Tuning a nanobody against the phosphatase KdsC

An aspartate on a surface loop marks this site, a negative charge set just ahead of a hydrophobic run of leucines and valine. The target is KdsC, the bacterial 3-deoxy-D-manno-octulosonate 8-phosphate phosphatase, and the binder is a nanobody. Every structure here is a prediction, and every effect on binding is computed from those models rather than measured.

Target sequence: MQRLTKIKLVITDVDGVLTDGSLYYTENGEALKYFNVKDGLGIKMLLACGIQVAVLSGGDTPILRRRIKDLGIPLFQLGKMSKRDACFELMQQAGVSAEETAFLGDDTLDLPAFEVCGLAVAVGDAFDYVKNQADLVLTRKGGHSAFRELSDMILKAQGKEEVYATADGFMKVVHEMLQ

Starting nanobody: QVQLQESGGGLVQAGGSLRLSCAASGGYSSLRTMAWFRQAPGKAREFAAGISLRVGITDYEDSVKGRFTISRDNAKNTMYLQMNSLKPEDTAVYYCAADNRPFYVGEYGPDYFDYWGKGTQVTVSS

Predicted complex (target, then binder):
Amino acid sequence: MQRLTKIKLVITDVDGVLTDGSLYYTENGEALKYFNVKDGLGIKMLLACGIQVAVLSGGDTPILRRRIKDLGIPLFQLGKMSKRDACFELMQQAGVSAEETAFLGDDTLDLPAFEVCGLAVAVGDAFDYVKNQADLVLTRKGGHSAFRELSDMILKAQGKEEVYATADGFMKVVHEMLQ
Amino acid sequence: QVQLQESGGGLVQAGGSLRLSCAASGGYSSLRTMAWFRQAPGKAREFAAGISLRVGITDYEDSVKGRFTISRDNAKNTMYLQMNSLKPEDTAVYYCAADNRPFYVGEYGPDYFDYWGKGTQVTVSS
């Protein structure tokens, strides 16, 4: 049985994964983040199908907290330099094992999380030394639907391809996304 | 150092089935991906199916989806290709390929794979 069929929690990094890694600064600090709407729908479809999603970031900004709130993401660990410990906390909060947990990352700070999650996933534009530590390397780049690529793969592996691939399948779960 | 040996090829009528095996020796534990490629007469060697050895994630070329199933048995250092509903178009030499890099979605060219078997002939008669 392949690992994607077992996933009950997806932990995602933010900068370089949900964004393209660009920082938009003024003298007052980071002013904007550029998120991808296709990733947002991927997150919503996972949640609607009973797969938990958590955000794990070294940053903690009002922009990020607003995105988390708007998407209804139930779990997060922000401002964390030790991603290994944060992953264990998220797994405990979600009530899942490492084998049931995927981590999506892009950079060196994610390597400790790769070591403790049962499926380590790198975005397509991660450096080779990060990709080489992953189990799966995606085609899409950070900020350019990489999360959506992974979420579709998980749903397909779990027999839920119709949710993202057909109108009828999507409409069966759309009410869960209003929460 | 890593050596790959295919077996299970042969002649079969259209609609039939075959199971190919690829036994790896000399370094299976370092391998992270394996794949089957095929080369029809007069054509380039093309990806048919791939698998990540640790996590079991698979992908298939469109023309074989639903008919072919790739699998592995890590205890036996062996990858398999179950081929069902065979068509004359499936006639080819089938090659086992392997690599030490992780499973890359969409990276199915022969240049991605460092280790190759010598191939086994599959012939599907109409």
């Amino acid at each position: 049985m392949q690992r994607l069929t077992k996933i009950k929690l997806v932990i995602t990094d933010v900068d370089g994964v949900l964004t393209d890694g660009s920082l938009y600064y003024t003298e007052n600090g980071e002013a904007l983040k550029y998120f991808n709407v296709k990733d947002g729908l991927g997150i919503k479809m996972l949640l609607a199908c009973g797969i938990q999603v958590a955000v794990l970031s070294g940053g903690d900004t009002p922009i990020l907290r607003r995105r988390i709130k708007d998407l209804g993401i139930p779990l997060f660990q922000l401002g964390k330099m030790s991603k290994r410990d944060a992953c264990f906390e998220l797994m405990q909060q979600a009530g899942v094992s490492a084998e049931e947990t995927a981590f999506l990352g892009d950079d060196t700070l994610d390597l400790p999380a790769f070591e403790v999650c049962g499926l380590a996933v790198a975005v397509g534009d991660a450096f080779d030394y990060v990709k080489n530590q992953a189990d799966l390397v995606l085609t899409r780049k950070g900020g350019h639907s990489a999360f959506r690529e992974l979420s579709d793969m998980i749903l397909k592996a779990q027999g839920k391809e119709e949710v993202y691939a057909t109108a009828d399948g999507f409409m069966k779960v759309v009410h869960e996304m209003l929460q | 150092q890593v050596q790959l040996q295919e077996s299970g090829g042969g002649l079969v009528q259209a609609g039939g089935s075959l199971r190919l095996s690829c036994a790896a020796s000399g370094g299976y534990s370092s391998l992270r991906t394996m794949a089957w490629f095929r080369q029809a007469p007069g054509k380039a060697r093309e990806f048919a199916a791939g698998i990540s050895l640790r996590v079991g994630i698979t992908d298939y070329e469109d023309s074989v989806k639903g008919r072919f199933t790739i699998s592995r048995d890590n205890a036996k250092n062996t990858m398999y290709l179950q081929m069902n509903s065979l068509k004359p178009e499936d006639t080819a030499v089938y090659y086992c390929a392997a690599d030490n890099r992780p499973f890359y979605v969409g990276e199915y060219g022969p240049d991605y794979f460092d280790y190759w078997g010598k191939g086994t002939q599959v012939t599907v008669s109409s």

Residues are numbered sequentially along each chain, without an antibody numbering scheme. The aspartate is the target's Asp135, and in the starting model it forms a salt bridge with the binder's Arg54 in CDR2. The binder's CDR3 runs alongside the target's Val137, while Arg32 in CDR1 hydrogen-bonds to the backbone of the target's Asn132 and Ala134. Each variant makes one binder substitution in the running best.

Problem: What does Tyr112→Phe, in CDR3, do to the starting design?

Solution: It outperforms the start in silico and becomes the running best. The ring loses its hydroxyl, but neither residue keeps steady contact with the target, so the contacts leave this gain unexplained.

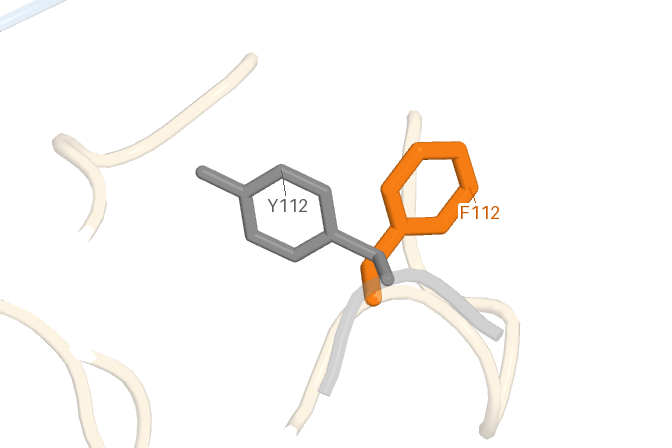
Tyr112→Phe, with no target residue near enough to draw; close-ups show the old side chain in gray, the new in orange and target residues in blue. Dashes in these pictures mark polar contacts in a single prediction; some don't hold up in repeat predictions, and the text doesn't count them.

Problem: How does Phe103→Leu, also in CDR3, compare?

Solution: It is a poorer predicted binder. Phe103 makes backbone hydrogen bonds with the target's Asp135 and Val137. Leucine keeps the Val137 bond and rests against the target's Leu136, but the Asp135 bond goes. The binder's Ile57 and Pro102 gain contacts with the target's Leu119 and Asp135, respectively, which apparently cannot compensate.

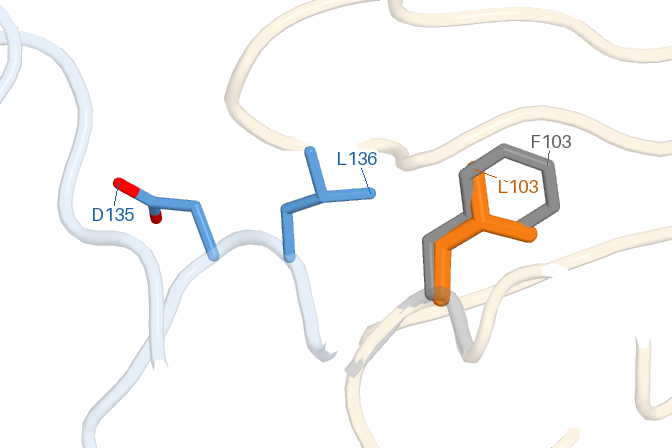
Phe103→Leu beside the target's Asp135 and Leu136.

Problem: What happens with Ile57→Met in CDR2?

Solution: The predicted loss is large. Isoleucine nestles against the target's Leu4 and Leu136, whereas the methionine variant cannot be placed reliably. Both are hydrophobic, so this leucine patch may need a compact, branched shape too.

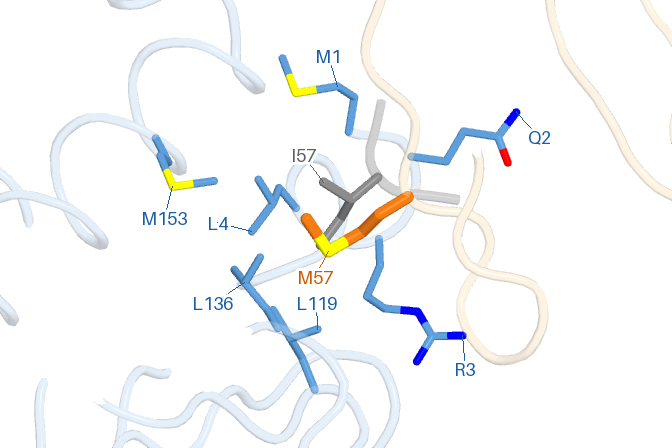
Ile57→Met with nearby target residues, including Leu4, Leu119 and Leu136.

Problem: What comes of adding a side chain in CDR3 with Gly106→Gln?

Solution: The variant underperforms in silico. Glycine has no lasting contact with the target, while glutamine reaches the target's Thr139. The new contact does not explain the loss, though the loop may depend on glycine's backbone freedom.

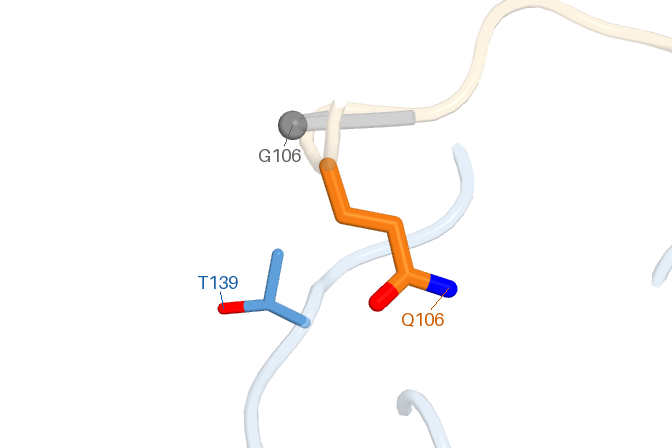
Gly106→Gln next to the target's Thr139.

Problem: How does the design respond to Tyr104→Ala in CDR3?

Solution: Predicted binding falls sharply. Tyrosine lies against the target's Lys131 and Val137, but alanine only grazes Val137. The binder's Pro102 also loses the target's Val137, and its Val105 loses the target's Leu136, suggesting that the ring helps seat its neighbors.

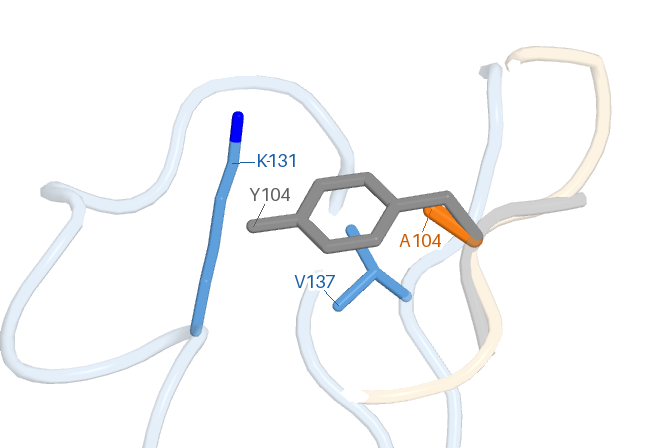
Tyr104→Ala with the target's Lys131 and Val137.

Problem: What is the effect of adding a hydroxyl with Phe103→Tyr?

Solution: This is a far poorer predicted binder. Phenylalanine's backbone pairing with the target's Asp135 and Val137 gives way to an uncertain model of the complex. Together with the leucine result, this suggests that the side chain's exact shape and polarity matter even where the backbone does the bonding.

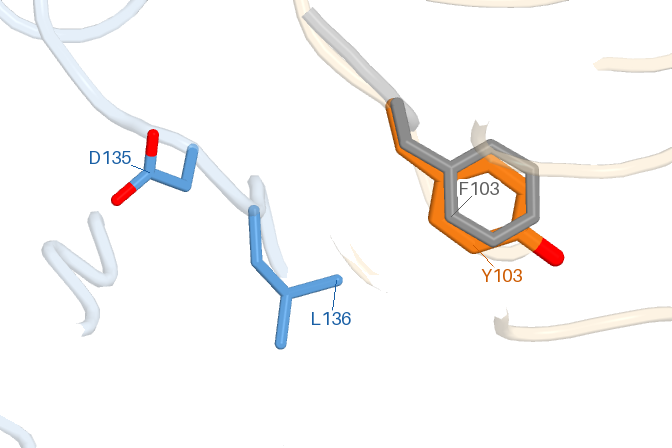
Phe103→Tyr near the target's Asp135 and Leu136.

Problem: How does Ile57→Thr fare?

Solution: It underperforms by a wide margin in silico, and no dependable binding position emerges. Threonine branches like isoleucine but is smaller and polar, probably a poor match for the target's Leu4 and Leu136. The position seems to need shape and hydrophobic bulk together.

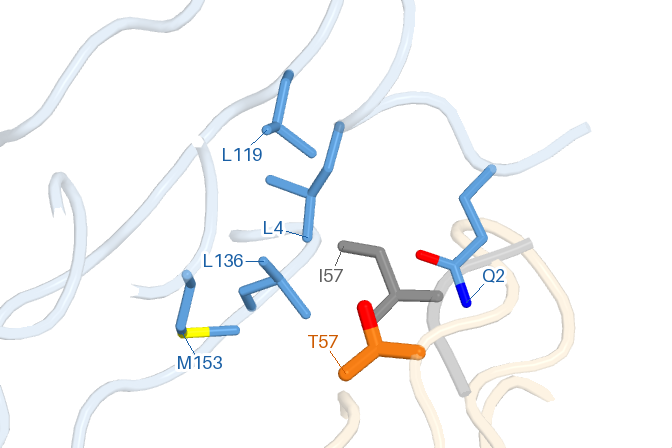
Ile57→Thr among target residues including Leu4, Leu119 and Leu136.

Problem: What does a negative charge do, in Tyr104→Glu?

Solution: It brings a large predicted loss. Glutamate could in principle pair with the target's Lys131, but the model settles on no trustworthy arrangement. Tyrosine's broad surface against that lysine and the target's Val137 seems worth more than an opposite charge.

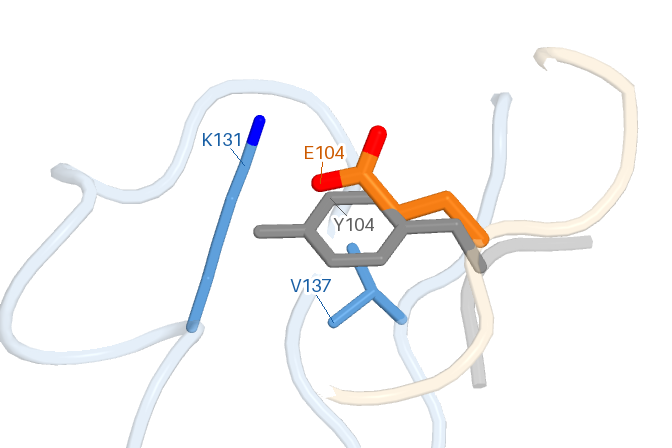
Tyr104→Glu beside the target's Lys131 and Val137.

Problem: Where does Tyr104→Val leave the design?

Solution: It falls far behind the running best in silico, with its placement on the target uncertain. Valine is hydrophobic, but probably too short to span the target's Lys131 and Val137 as tyrosine does.

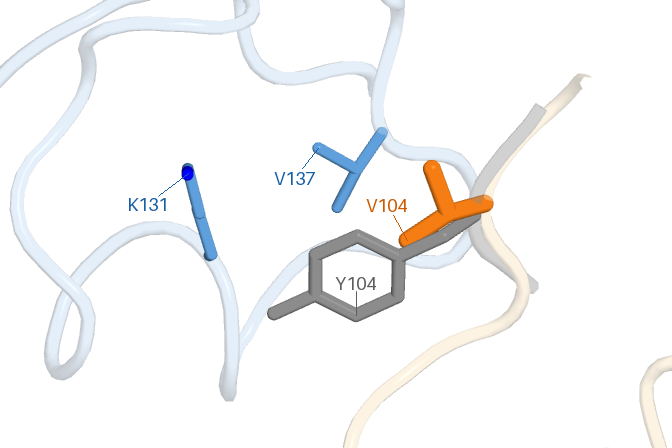
Tyr104→Val alongside the target's Lys131 and Val137.

Problem: And Tyr104→Met?

Solution: This is a predicted loss, though milder than with alanine, glutamate or valine. Methionine still meets the target's Val137 but gives up Lys131. A long, flexible hydrophobic chain appears to do only part of the flat ring's job.

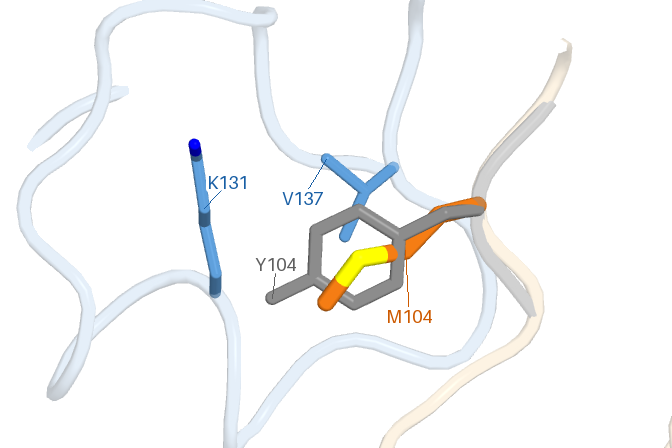
Tyr104→Met shown with the target's Lys131 and Val137.

Problem: How does a larger ring perform, in Tyr104→Trp?

Solution: The variant is a much poorer predicted binder. Tyrosine's fit against the target's Lys131 and Val137 is replaced by a complex too uncertain to interpret. Being aromatic is apparently not enough.

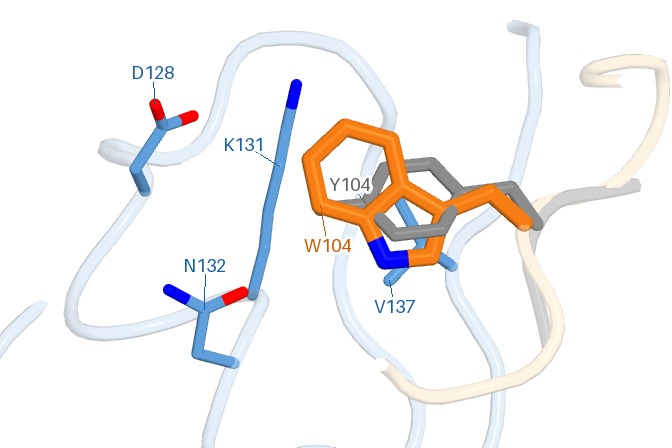
Tyr104→Trp with the target's Asp128, Lys131, Asn132 and Val137.

Problem: What follows from Arg54→Phe in CDR2?

Solution: A large predicted loss follows. Arginine sits near the like charge of the target's Arg3, but it forms the salt bridge with Asp135 and hydrogen-bonds to the target's Gly118 backbone. Phenylalanine loses those bonds, leaning instead on Arg3 and Asp135 and making a backbone hydrogen bond to Arg3. The binder's Val55 and Val105 also stop packing against the target's Arg3 and Leu136, respectively. Arginine's bonds probably outweigh its repulsion.

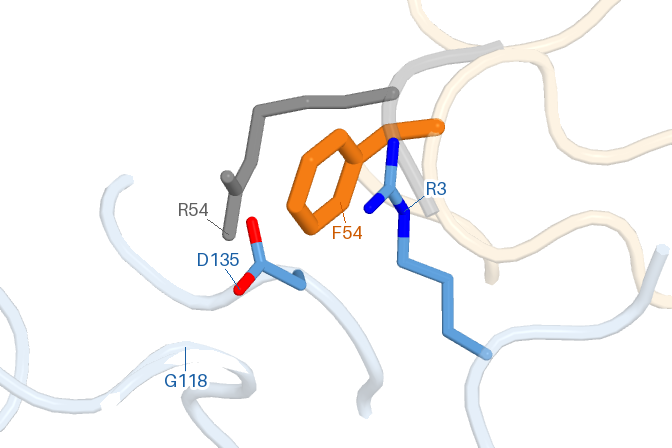
Arg54→Phe with the target's Arg3, Gly118 and Asp135.

Problem: What does Ser52→Ile change in CDR2?

Solution: It underperforms heavily in silico. Serine just brushes the target's Asp135, and with isoleucine the nanobody has no well-defined position. A bulky hydrophobic group may crowd the charged aspartate or distort the binder's loop.

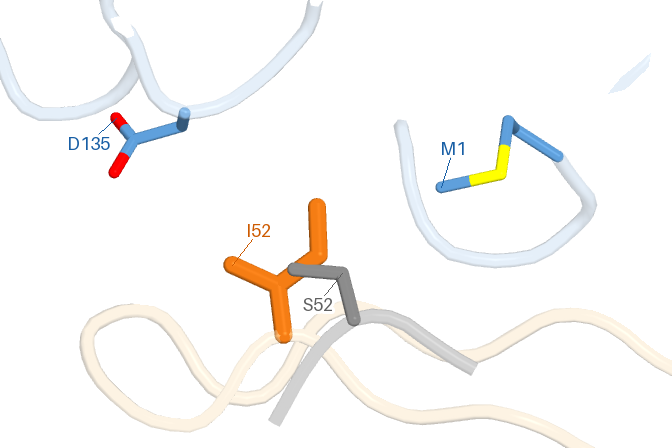
Ser52→Ile near the target's Met1 and Asp135.

Problem: How does Asp99→Thr, in CDR3, turn out?

Solution: It is a better predicted binder and becomes the running best, carrying Phe112 with it. Neither aspartate nor threonine touches the target consistently, and the binder's Val105 even loses contact with the target's Leu136. The contacts do not account for the gain, which might come from how removing a charge affects the loop.

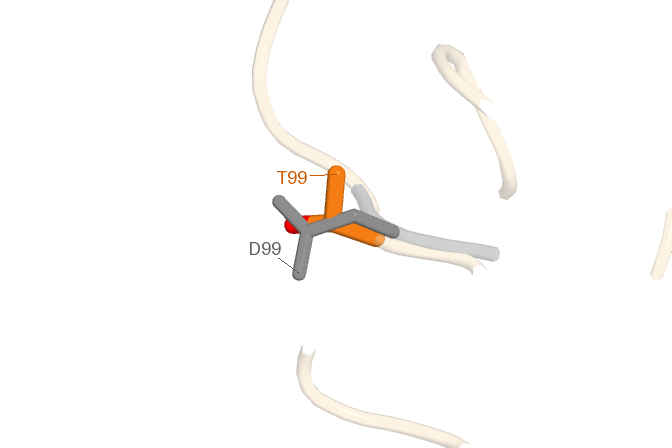
Asp99→Thr, with no target residue close enough to be drawn.

Problem: With Thr99 in place, what does Tyr104→Trp do?

Solution: It is again a predicted loss, though smaller than before. This time tryptophan meets the target's Lys131 and Val137 as tyrosine does, but the binder's Phe103 loses its backbone hydrogen bond with the target's Asp135. The larger ring may nudge the neighboring backbone out of place.

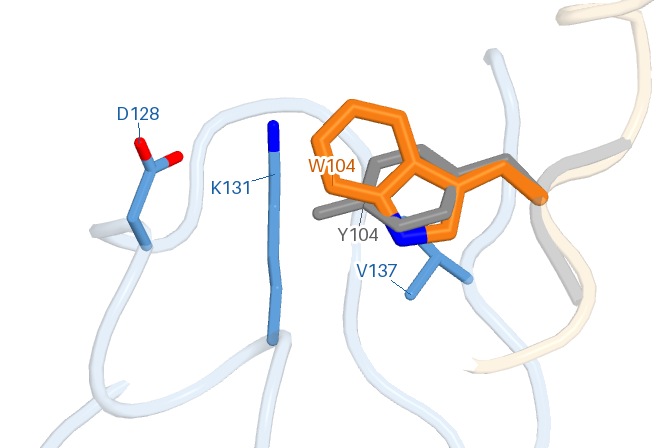
Tyr104→Trp with the target's Asp128, Lys131 and Val137.

Problem: What is the result of Val55→Thr in CDR2?

Solution: The variant roughly ties in silico, and valine stays. Similar in shape, threonine keeps the backbone hydrogen bond with the target's Arg3 and the contact with Asp135, while losing valine's packing against the target's Arg3 and Leu119. That packing may therefore contribute little.

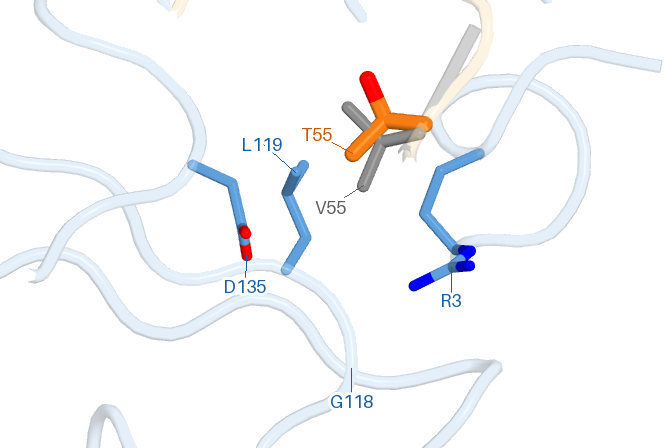
Val55→Thr with the target's Arg3, Gly118, Leu119 and Asp135.

The best design overall carries Tyr112→Phe and Asp99→Thr. It is a far better predicted binder than the start, and its interface is modelled with confidence.

Final nanobody: QVQLQESGGGLVQAGGSLRLSCAASGGYSSLRTMAWFRQAPGKAREFAAGISLRVGITDYEDSVKGRFTISRDNAKNTMYLQMNSLKPEDTAVYYCAATNRPFYVGEYGPDFFDYWGKGTQVTVSS

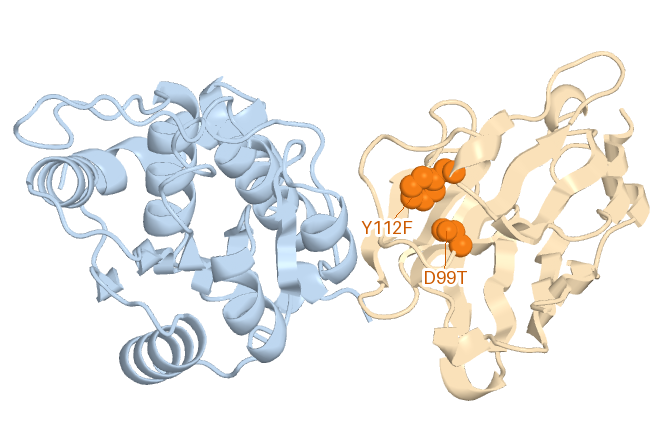
The final complex, with the target in pale blue, the binder in pale orange and side chains that differ from the start as orange spheres.

The predictions favor a binder whose CDR3 backbone pairs with the target's Asp135 and Val137, using Phe103 and Val105, with the valine also against the target's Leu138, Thr139 and Met153. They favor tyrosine at binder position 104 to cover the target's Lys131 and Val137, arginine at 54 to pair with Asp135, and a branched, hydrophobic isoleucine at 57 for the target's Leu4 and Leu136. Position 55 accepts valine or threonine, and the gains come from Thr99 and Phe112, which lack steady target contact.

The models argue against adding bulk at binder positions 52 and 106, trading the charge at 54 for a ring, and even conservative-looking substitutions at 57, 103 and 104.